# Designing a minibinder for a phage tail assembly chaperone

The surface covered by this binder is a mostly helical face of a tail assembly chaperone from an unclassified Caudoviricetes virus. Aromatic and aliphatic side chains line its middle, and acidic residues cluster along one edge. The binder is a 90-residue miniprotein. All structures and effects described here come from a computational model and remain unverified by experiment.

Target sequence, possibly one domain of the protein: MQIRGGESRPEIFGGIMKELTLNTGEIEYRLNDKCTVRFNPTDPAFADRIYSALDELSRKQESKNPDNMSTRETFDYLRKLDAEMRETIDGCFDTPVCEPLFGKMSVYASAEGMPLWMNLMLAIIDEFDDGIKREKAFHSEKLAKYTKKYSR

Starting binder sequence: PPPPPPPPSSSDFPPPMIRFMKEMDSRFREADRKGGDDRDRRRRSRRELFRKLWRKLSDNNDFFGFGGITRMFFFFFYLLARAFARLYYN

Modelled complex:
């Protein structure tokens, strides 16, 4: 008969969970004060996600000649285009953005000479431009300080 | 650092569209360079370029139709990928 008394209770020491914090470079953005998105504007994986989603969409969409379509067929096709684009765009973010931003308006409606989806993408491109330039400026400022420190 | 996304494949587009996309990529890089540190100028130049692109593509039903609209997204995000790559290669 073996004695289970030889199996001591596990010693519960060093079970302190410590927190490490770091800056991921993610920024929270309010889009027209209608929704919030979160991304790092220098993140190539996010850029790749947008690129890949739009490439996939472009390969599956069919061209239609509107001259060969009834009025009903044309509006049904435009509604399909809107739905597909909304799904593609919303899939690139942590939360859907098209409904809060555009409501019942099609993403192909125009503002300032371009469709609404292009205006959204240009706002993101603007922020990537700003983010990349902020990092270049930060990098150049550190180099300039280092160079001054070690010149004569 | 990850490489930039590949450019559009020539087998995926008609030759006139490929030439147009290369021209627009060149014009985008020139406009971005001319804007320099002036953020507002770069934004305005970018919008002027894409507005002209949208107008031209909307007027050319033989090459673009409704499917061409989707290919314009590829061009926009190709330019986005190029802007990101400047952080790593310049």
């Amino acid at each position: 008969m073996q004695i289970r008394g030889g199996e001591s209770r596990p010693e519960i020491f060093g079970g302190i969970m410590k927190e490490l914090t770091l800056n991921t470079g993610e920024i929270e953005y309010r889009l027209n004060d209608k929704c919030t998105v979160r991304f790092n504007p220098t993140d190539p994986a996010f850029a790749d996600r947008i690129y890949s989603a739009l490439d996939e969409l472009s390969r599956k969409q069919e061209s239609k000649n509107p001259d060969n379509m009834s009025t009903r067929e044309t509006f049904d096709y435009l509604r399909k285009l809107d739905a597909e684009m909304r799904e593609t765009i919303d899939g690139c973010f942590d939360t859907p953005v098209c409904e809060p931003l555009f409501g019942k308006m099609s993403v192909y409606a125009s503002a300032e000479g371009m469709p609404l989806w292009m205006n959204l993408m240009l706002a993101i491109i603007d922020e990537f431009d700003d983010g990349i330039k902020r990092e270049k400026a930060f990098h150049s400022e550190k180099l300039a300080k280092y160079t001054k420190k070690y010149s004569r | 650092p990850p490489p930039p996304p590949p450019p559009p494949s020539s087998s995926d587009f008609p030759p006139p569209m490929i030439r147009f996309m290369k021209e627009m990529d060149s014009r985008f890089r020139e406009a971005d360079r001319k804007g320099g540190d002036d953020r507002d100028r770069r934004r305005r130049s970018r919008r002027e370029l894409f507005r002209k692109l949208w107008r031209k593509l909307s007027d050319n039903n033989d090459f673009f139709g409704f499917g061409g609209i989707t290919r314009m997204f590829f061009f926009f995000f190709y330019l986005l990928a190029r802007a990101f790559a400047r952080l790593y290669y310049n």

At the start, the binder's third helix lays F73, F76, F77, L80 and F84 against the target's hydrophobic residues. Its second helix presents arginines to the target's D126, D129 and D130. Each design makes replacements in the running best, which is initially this starting binder.

## R43W+I69P

From what the model says, R43W+I69P likely diminishes binding greatly. The binder's R43 forms salt bridges with target D126 and D130, which a neutral tryptophan cannot make. Binder I69 only grazes target W117, but it lies in the third helix, where proline would remove a backbone hydrogen bond. The variant has no reliably modelled position on the target, so either explanation remains an inference.

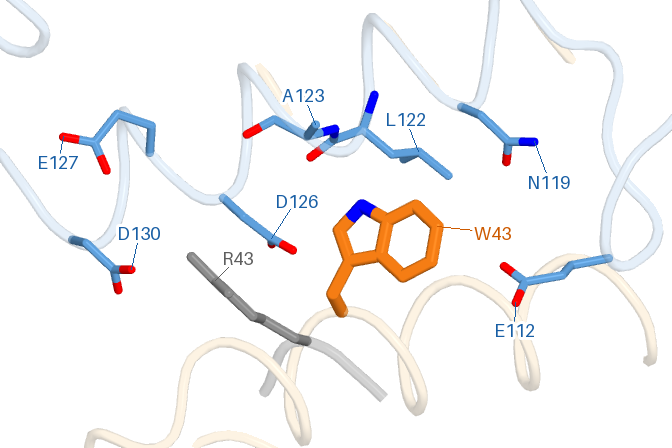
R43W near target D126, E127 and D130, with the old side chain in gray, the new one in orange and target residues in blue. Each close-up shows one of several predicted models, with close polar atoms joined by dashes; some don't hold up in repeat predictions, and the text doesn't count them.

## R43H+L80N

The R43H+L80N variant should bind the target far less tightly than the running best. Histidine is shorter than arginine and mostly uncharged, a poor substitute beside the target's aspartates. Asparagine puts a polar amide where binder L80 rests against target I125 and F128. Again the model cannot place the binder with confidence, and both replacements could contribute.

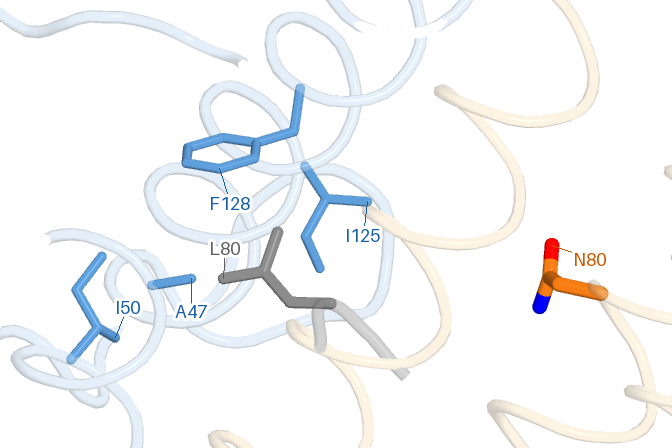
L80N, laid onto the earlier design's pose, with target A47, I50, I125 and F128.

## R46H+T70I

R46H+T70I: a worse binder, by prediction. In the second helix, R46 pairs with target D126 and D129 and leans on I125, whereas H46 hardly reaches the aspartates. In the third helix, I70 trades threonine's hydrogen bond to target Q61 for nonpolar contact with L54, L57 and M85, while staying against S58. The added packing apparently fails to repay the lost polar interactions.

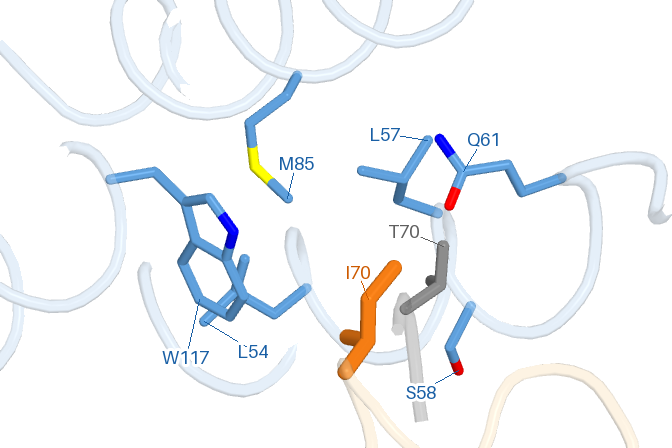
T70I among target L54, L57, S58, Q61 and M85.

## F76H+L87E

The interaction made by the F76H+L87E variant is predicted to lose much strength against the running best. Both positions are in the third helix, with F76 against target W117 and M118, and L87 against target I132. No dependable complex emerges for the variant. A plausible reason is that histidine and glutamate must shed water to occupy these nonpolar sites and gain little in return.

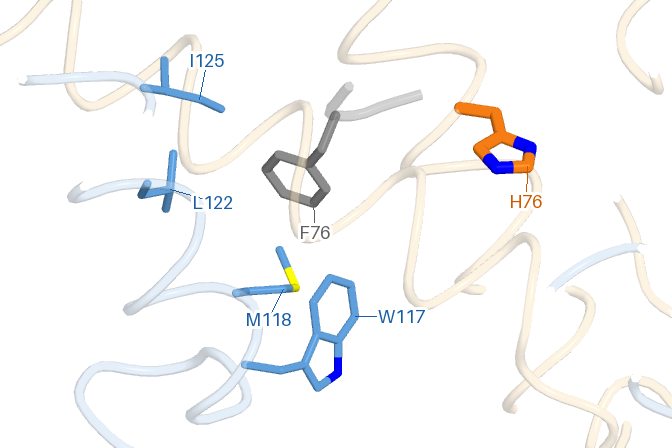
F76H, laid onto the earlier design's pose, with target W117, M118, L122 and I125.

## F77K+R86S

According to the model, F77K+R86S likely enhances binding. Binder F77 lies against target I50 and Y51. Lysine keeps the Y51 contact, touches L54 and forms a salt bridge with D55: its hydrocarbon stem suits the hydrophobic patch, and its charged tip suits the acid alongside. Further down the helix, R86 sits close to the target's similarly charged K136. Serine removes that repulsion, and a backbone hydrogen bond to K136 appears.

The binder also shifts, bringing its F63, F64 and F73 against target T74, L78 and L57, respectively, while its R42 loses a salt bridge to D129. The gain cannot be assigned to one replacement. Both are carried forward in the new running best.

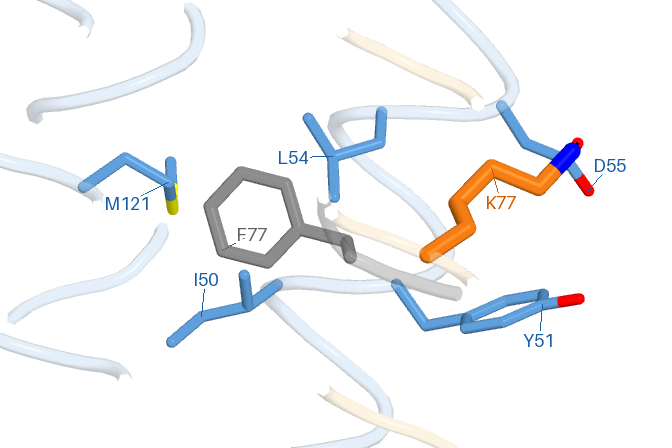
F77K with target I50, Y51, L54 and D55.

## M72L+F76W

The M72L+F76W variant should bind less tightly than the running best. In the shifted complex, binder F76 nestles among target L54, W117, M118, M121, L122 and I125. Tryptophan reaches I50 but gives up W117 and L122. A turn earlier in the helix, leucine keeps methionine's contact with target M118 and also loses W117. Both replacements are hydrophobic, which suggests that shape matters here as well as polarity.

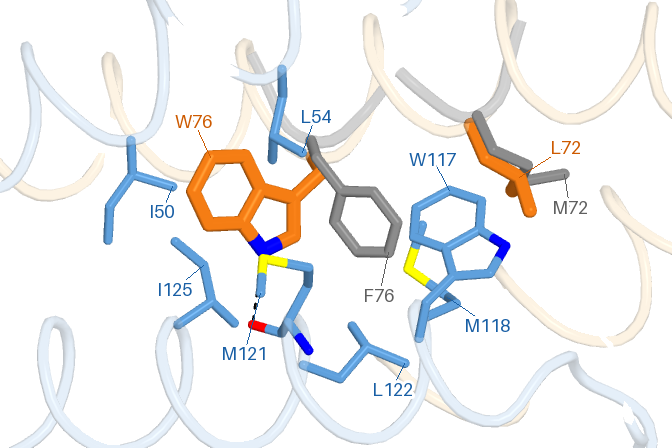
F76W and M72L with target I50, L54, W117, M118 and L122.

## D12L+L80Y

D12L+L80Y: an expected decline in binding. D12, in the binder's opening loop, lies near the like charge of target D55 but hydrogen-bonds to Y51. Leucine has no lasting contact there. Y80 leaves target A47 and Y51, keeps I50 and F128, reaches L54, I124 and I125, and hydrogen-bonds to the backbone of M121. These new contacts do not explain the decline, which may reflect the lost loop interaction or the cost of burying a bulky, partly polar ring.

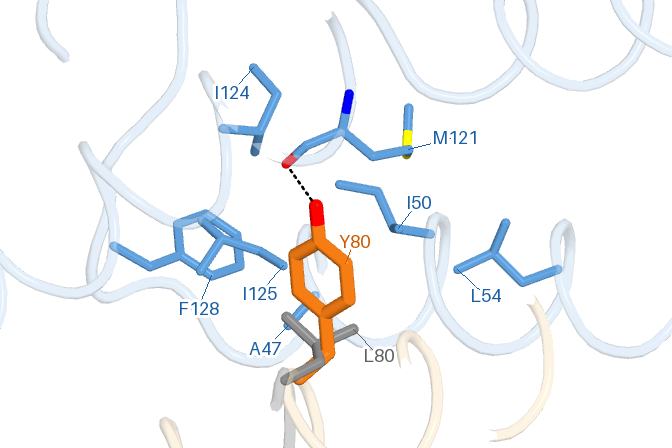
L80Y with target I50, L54, M121, I124, I125 and F128.

## R42D+L79D

The interaction made by the R42D+L79D variant is predicted to keep roughly the strength of the running best. Binder R42 sits near the positive K133 of the target, while D42 makes no persistent contact. In the third helix, D79 touches target I125 as leucine did. Elsewhere, binder R82 gains a salt bridge to D129 and R43 loses one to D126. These changes may offset each other, and neither replacement is kept.

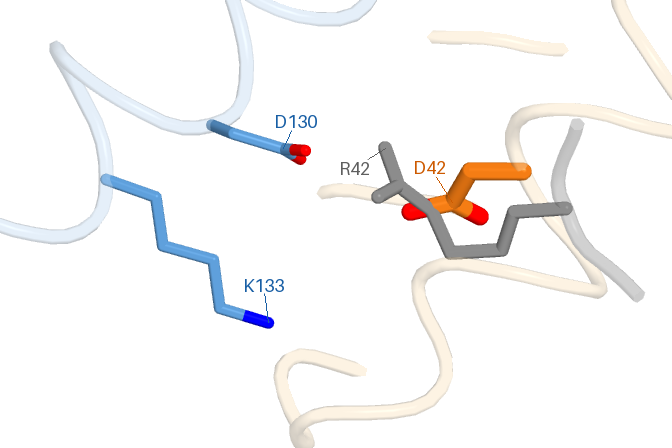
R42D near target D130 and K133.

## D62N+F73L

From what the model says, D62N+F73L likely has little effect on binding. The binder's loop residue D62 merely brushes target K64, and asparagine loses that contact. In the third helix, leucine keeps phenylalanine's contacts with target L57, S58 and W117 but falls short of L54 and M85. A smaller hydrophobic side chain seems sufficient here. The running best is unchanged.

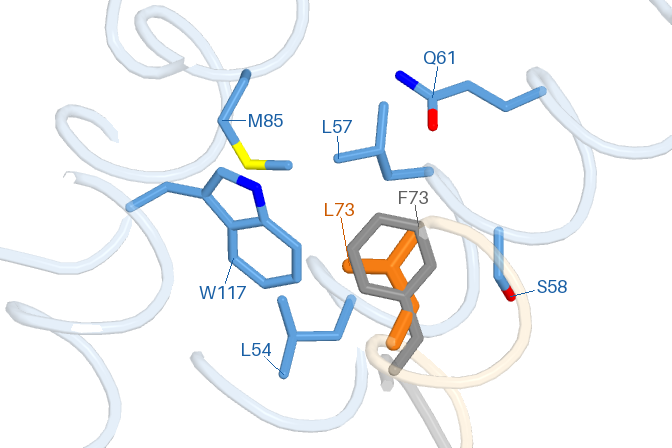
F73L with target L54, L57, S58, M85 and W117.

## F76L+S86L

The F76L+S86L variant should bind far more weakly than the running best. Binder L76 still touches target L54, W117, L122 and I125, but loses M118 and M121. L86 retains the backbone hydrogen bond to target K136, and binder R43 loses its salt bridge to D126. An underfilled pocket at position 76 is a reasonable explanation, although a cost from S86L cannot be excluded.

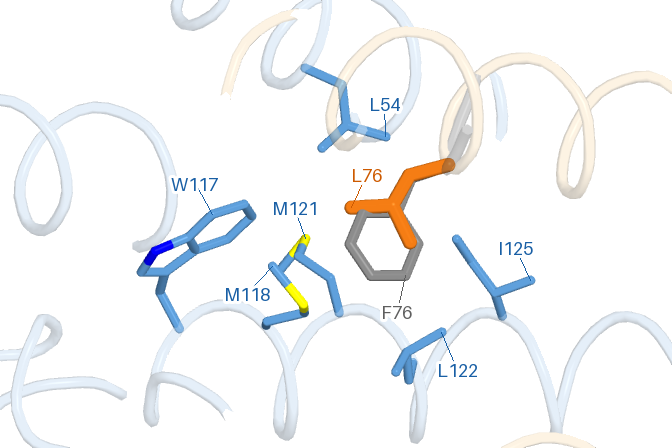
F76L with target L54, W117, M118, M121, L122 and I125.

## F73L+A83L

F73L+A83L: a better binder, in the model's estimate. Binder L73 lies against target L57 and W117. Further along the helix, A83 scarcely reaches target D129 and I132, whereas the longer leucine settles against I125. Binder R42 also gains a salt bridge to D130. Because F73L made little difference when paired with D62N, the added hydrophobic contact at position 83 is the likelier source of the gain, though A83L is not tested alone. Both replacements enter the running best.

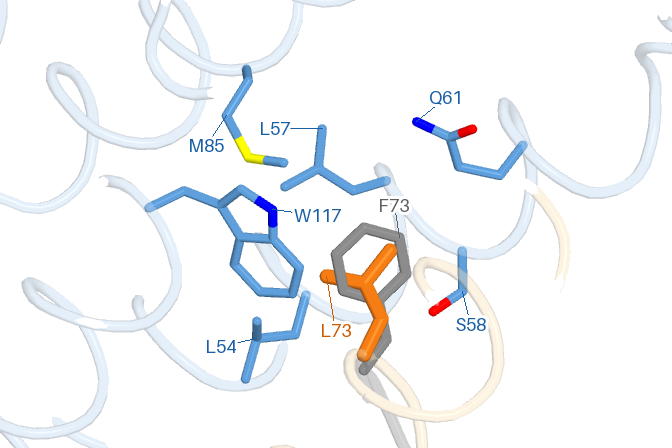
F73L with target L57, S58 and W117.

## R46A+F76M

The interaction made by the R46A+F76M variant is expected to be far weaker than that of the running best. Alanine cannot reproduce the salt bridges from binder R46 to target D126 and D129. Methionine puts a flexible chain in place of the flat ring that meets target L54, W117, M121, L122 and I125. The model finds no convincing arrangement for this complex, leaving the share of each replacement unknown.

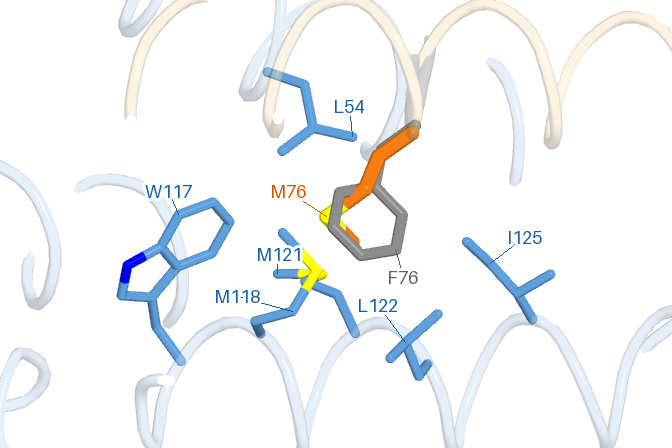
F76M with target L54, W117, M121, L122 and I125.

## P3V+P5W

In the model, P3V+P5W likely leaves binding about the same. Neither proline, both near the binder's N-terminus, holds a stable contact in the running best. V3 makes none either, while W5 lies against target A47, D48 and Y51. Fixing a loose tail in place may cost about as much as the new contact provides. The replacements are not kept.

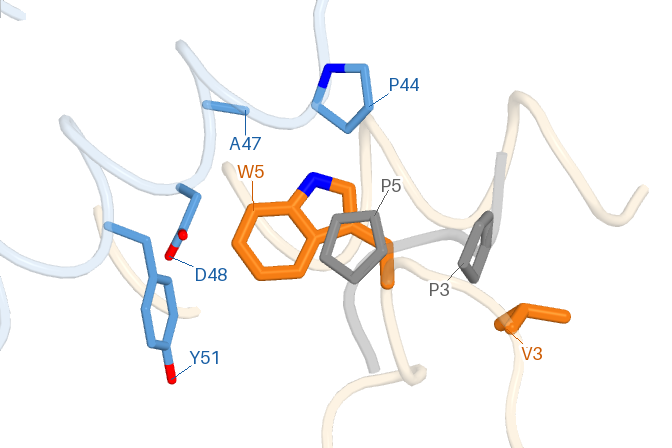
P3V and P5W near target P44, A47, D48 and Y51.

## G67D+L80I

The G67D+L80I variant should bind more tightly than the running best. Binder I80 gives up leucine's contacts with target A47 and Y51, keeps I50 and F128, and adds I125. Its differently branched shape may fit this site better. Position 67 has no steady contact with the target before or after, but aspartate near the start of a helix can stabilize it. Either effect could contribute, and both replacements are carried forward.

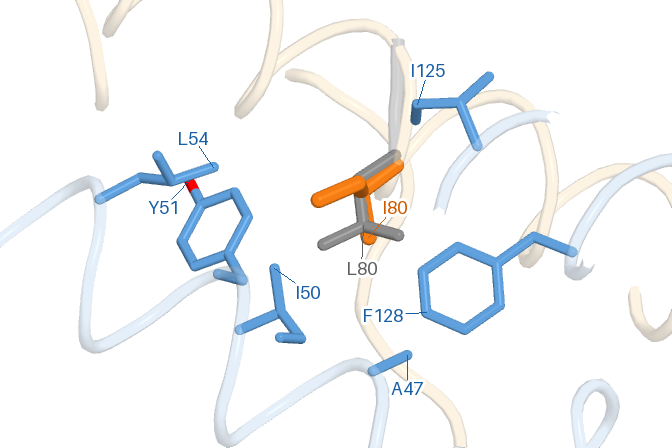
L80I with target A47, I50, Y51, I125 and F128.

## G65Y+T70V

G65Y+T70V: no appreciable change in predicted binding. Tyrosine in the binder's loop only skims target L78 and Y108, while V70 sits closer against target Q61 than threonine does. Binder F66 and D67 gain contacts with target K64 and S63, but binder F64 loses L78. The exchange appears to balance, and the running best stays.

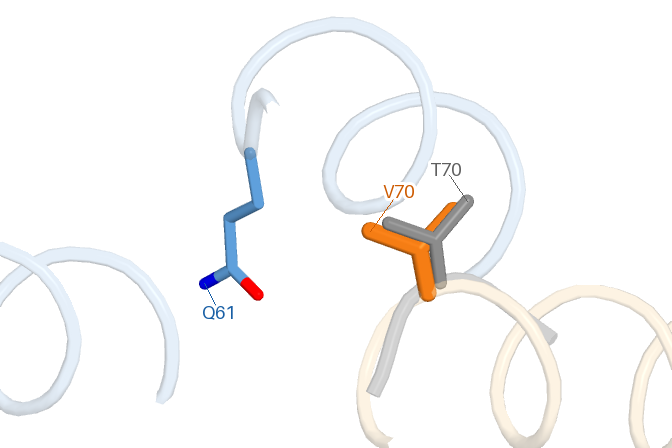
T70V beside target Q61.

## The final design

The overall best combines F77K+R86S, F73L+A83L and G67D+L80I, all in the third helix. Its interface is modelled with confidence, and it is predicted to bind far better than the starting binder.

Final binder sequence: PPPPPPPPSSSDFPPPMIRFMKEMDSRFREADRKGGDDRDRRRRSRRELFRKLWRKLSDNNDFFGFDGITRMLFFFKYLIARLFASLYYN

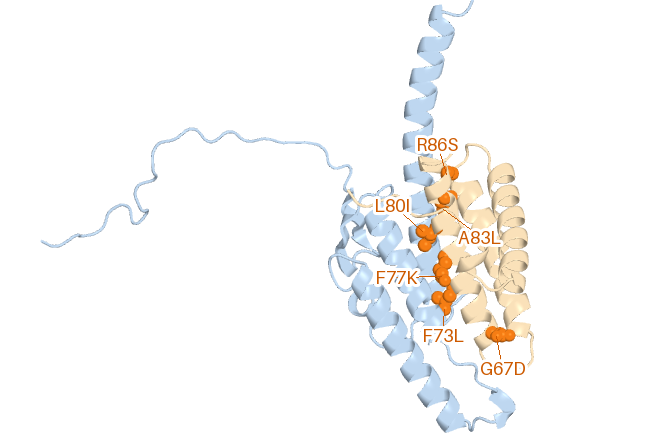
The final complex, with the target in pale blue, the binder in pale orange and side chains that differ from the start as orange spheres.

## What this target wants from a binder

Because the replacements come in pairs, preferences at single positions are inferences. The predictions favor a helix whose hydrophobic side chains closely fit the target's nonpolar face. Phenylalanine at binder position 76 appears central, since every design with histidine, tryptophan, leucine or methionine there fares worse. Isoleucine at 80 suits target I50, I125 and F128, and leucine at 83 adds contact with I125. Position 73 accepts leucine or phenylalanine. Binder F50, W54, M72, F84 and L87 extend this hydrophobic surface.

Around it, the predictions favor complementary charge: arginines at binder positions 43 and 46 facing the acidic cluster around target D126, lysine at 77 reaching target D55, and a small neutral residue at 86 beside target K136.

They disfavor removing those arginines, placing proline in the third helix, and putting polar side chains at binder positions 76, 80 or 87. Added bulk at 76 or 80 also accompanies weaker predicted binding, while extra contacts from the tail or the loop before the third helix bring no evident gain.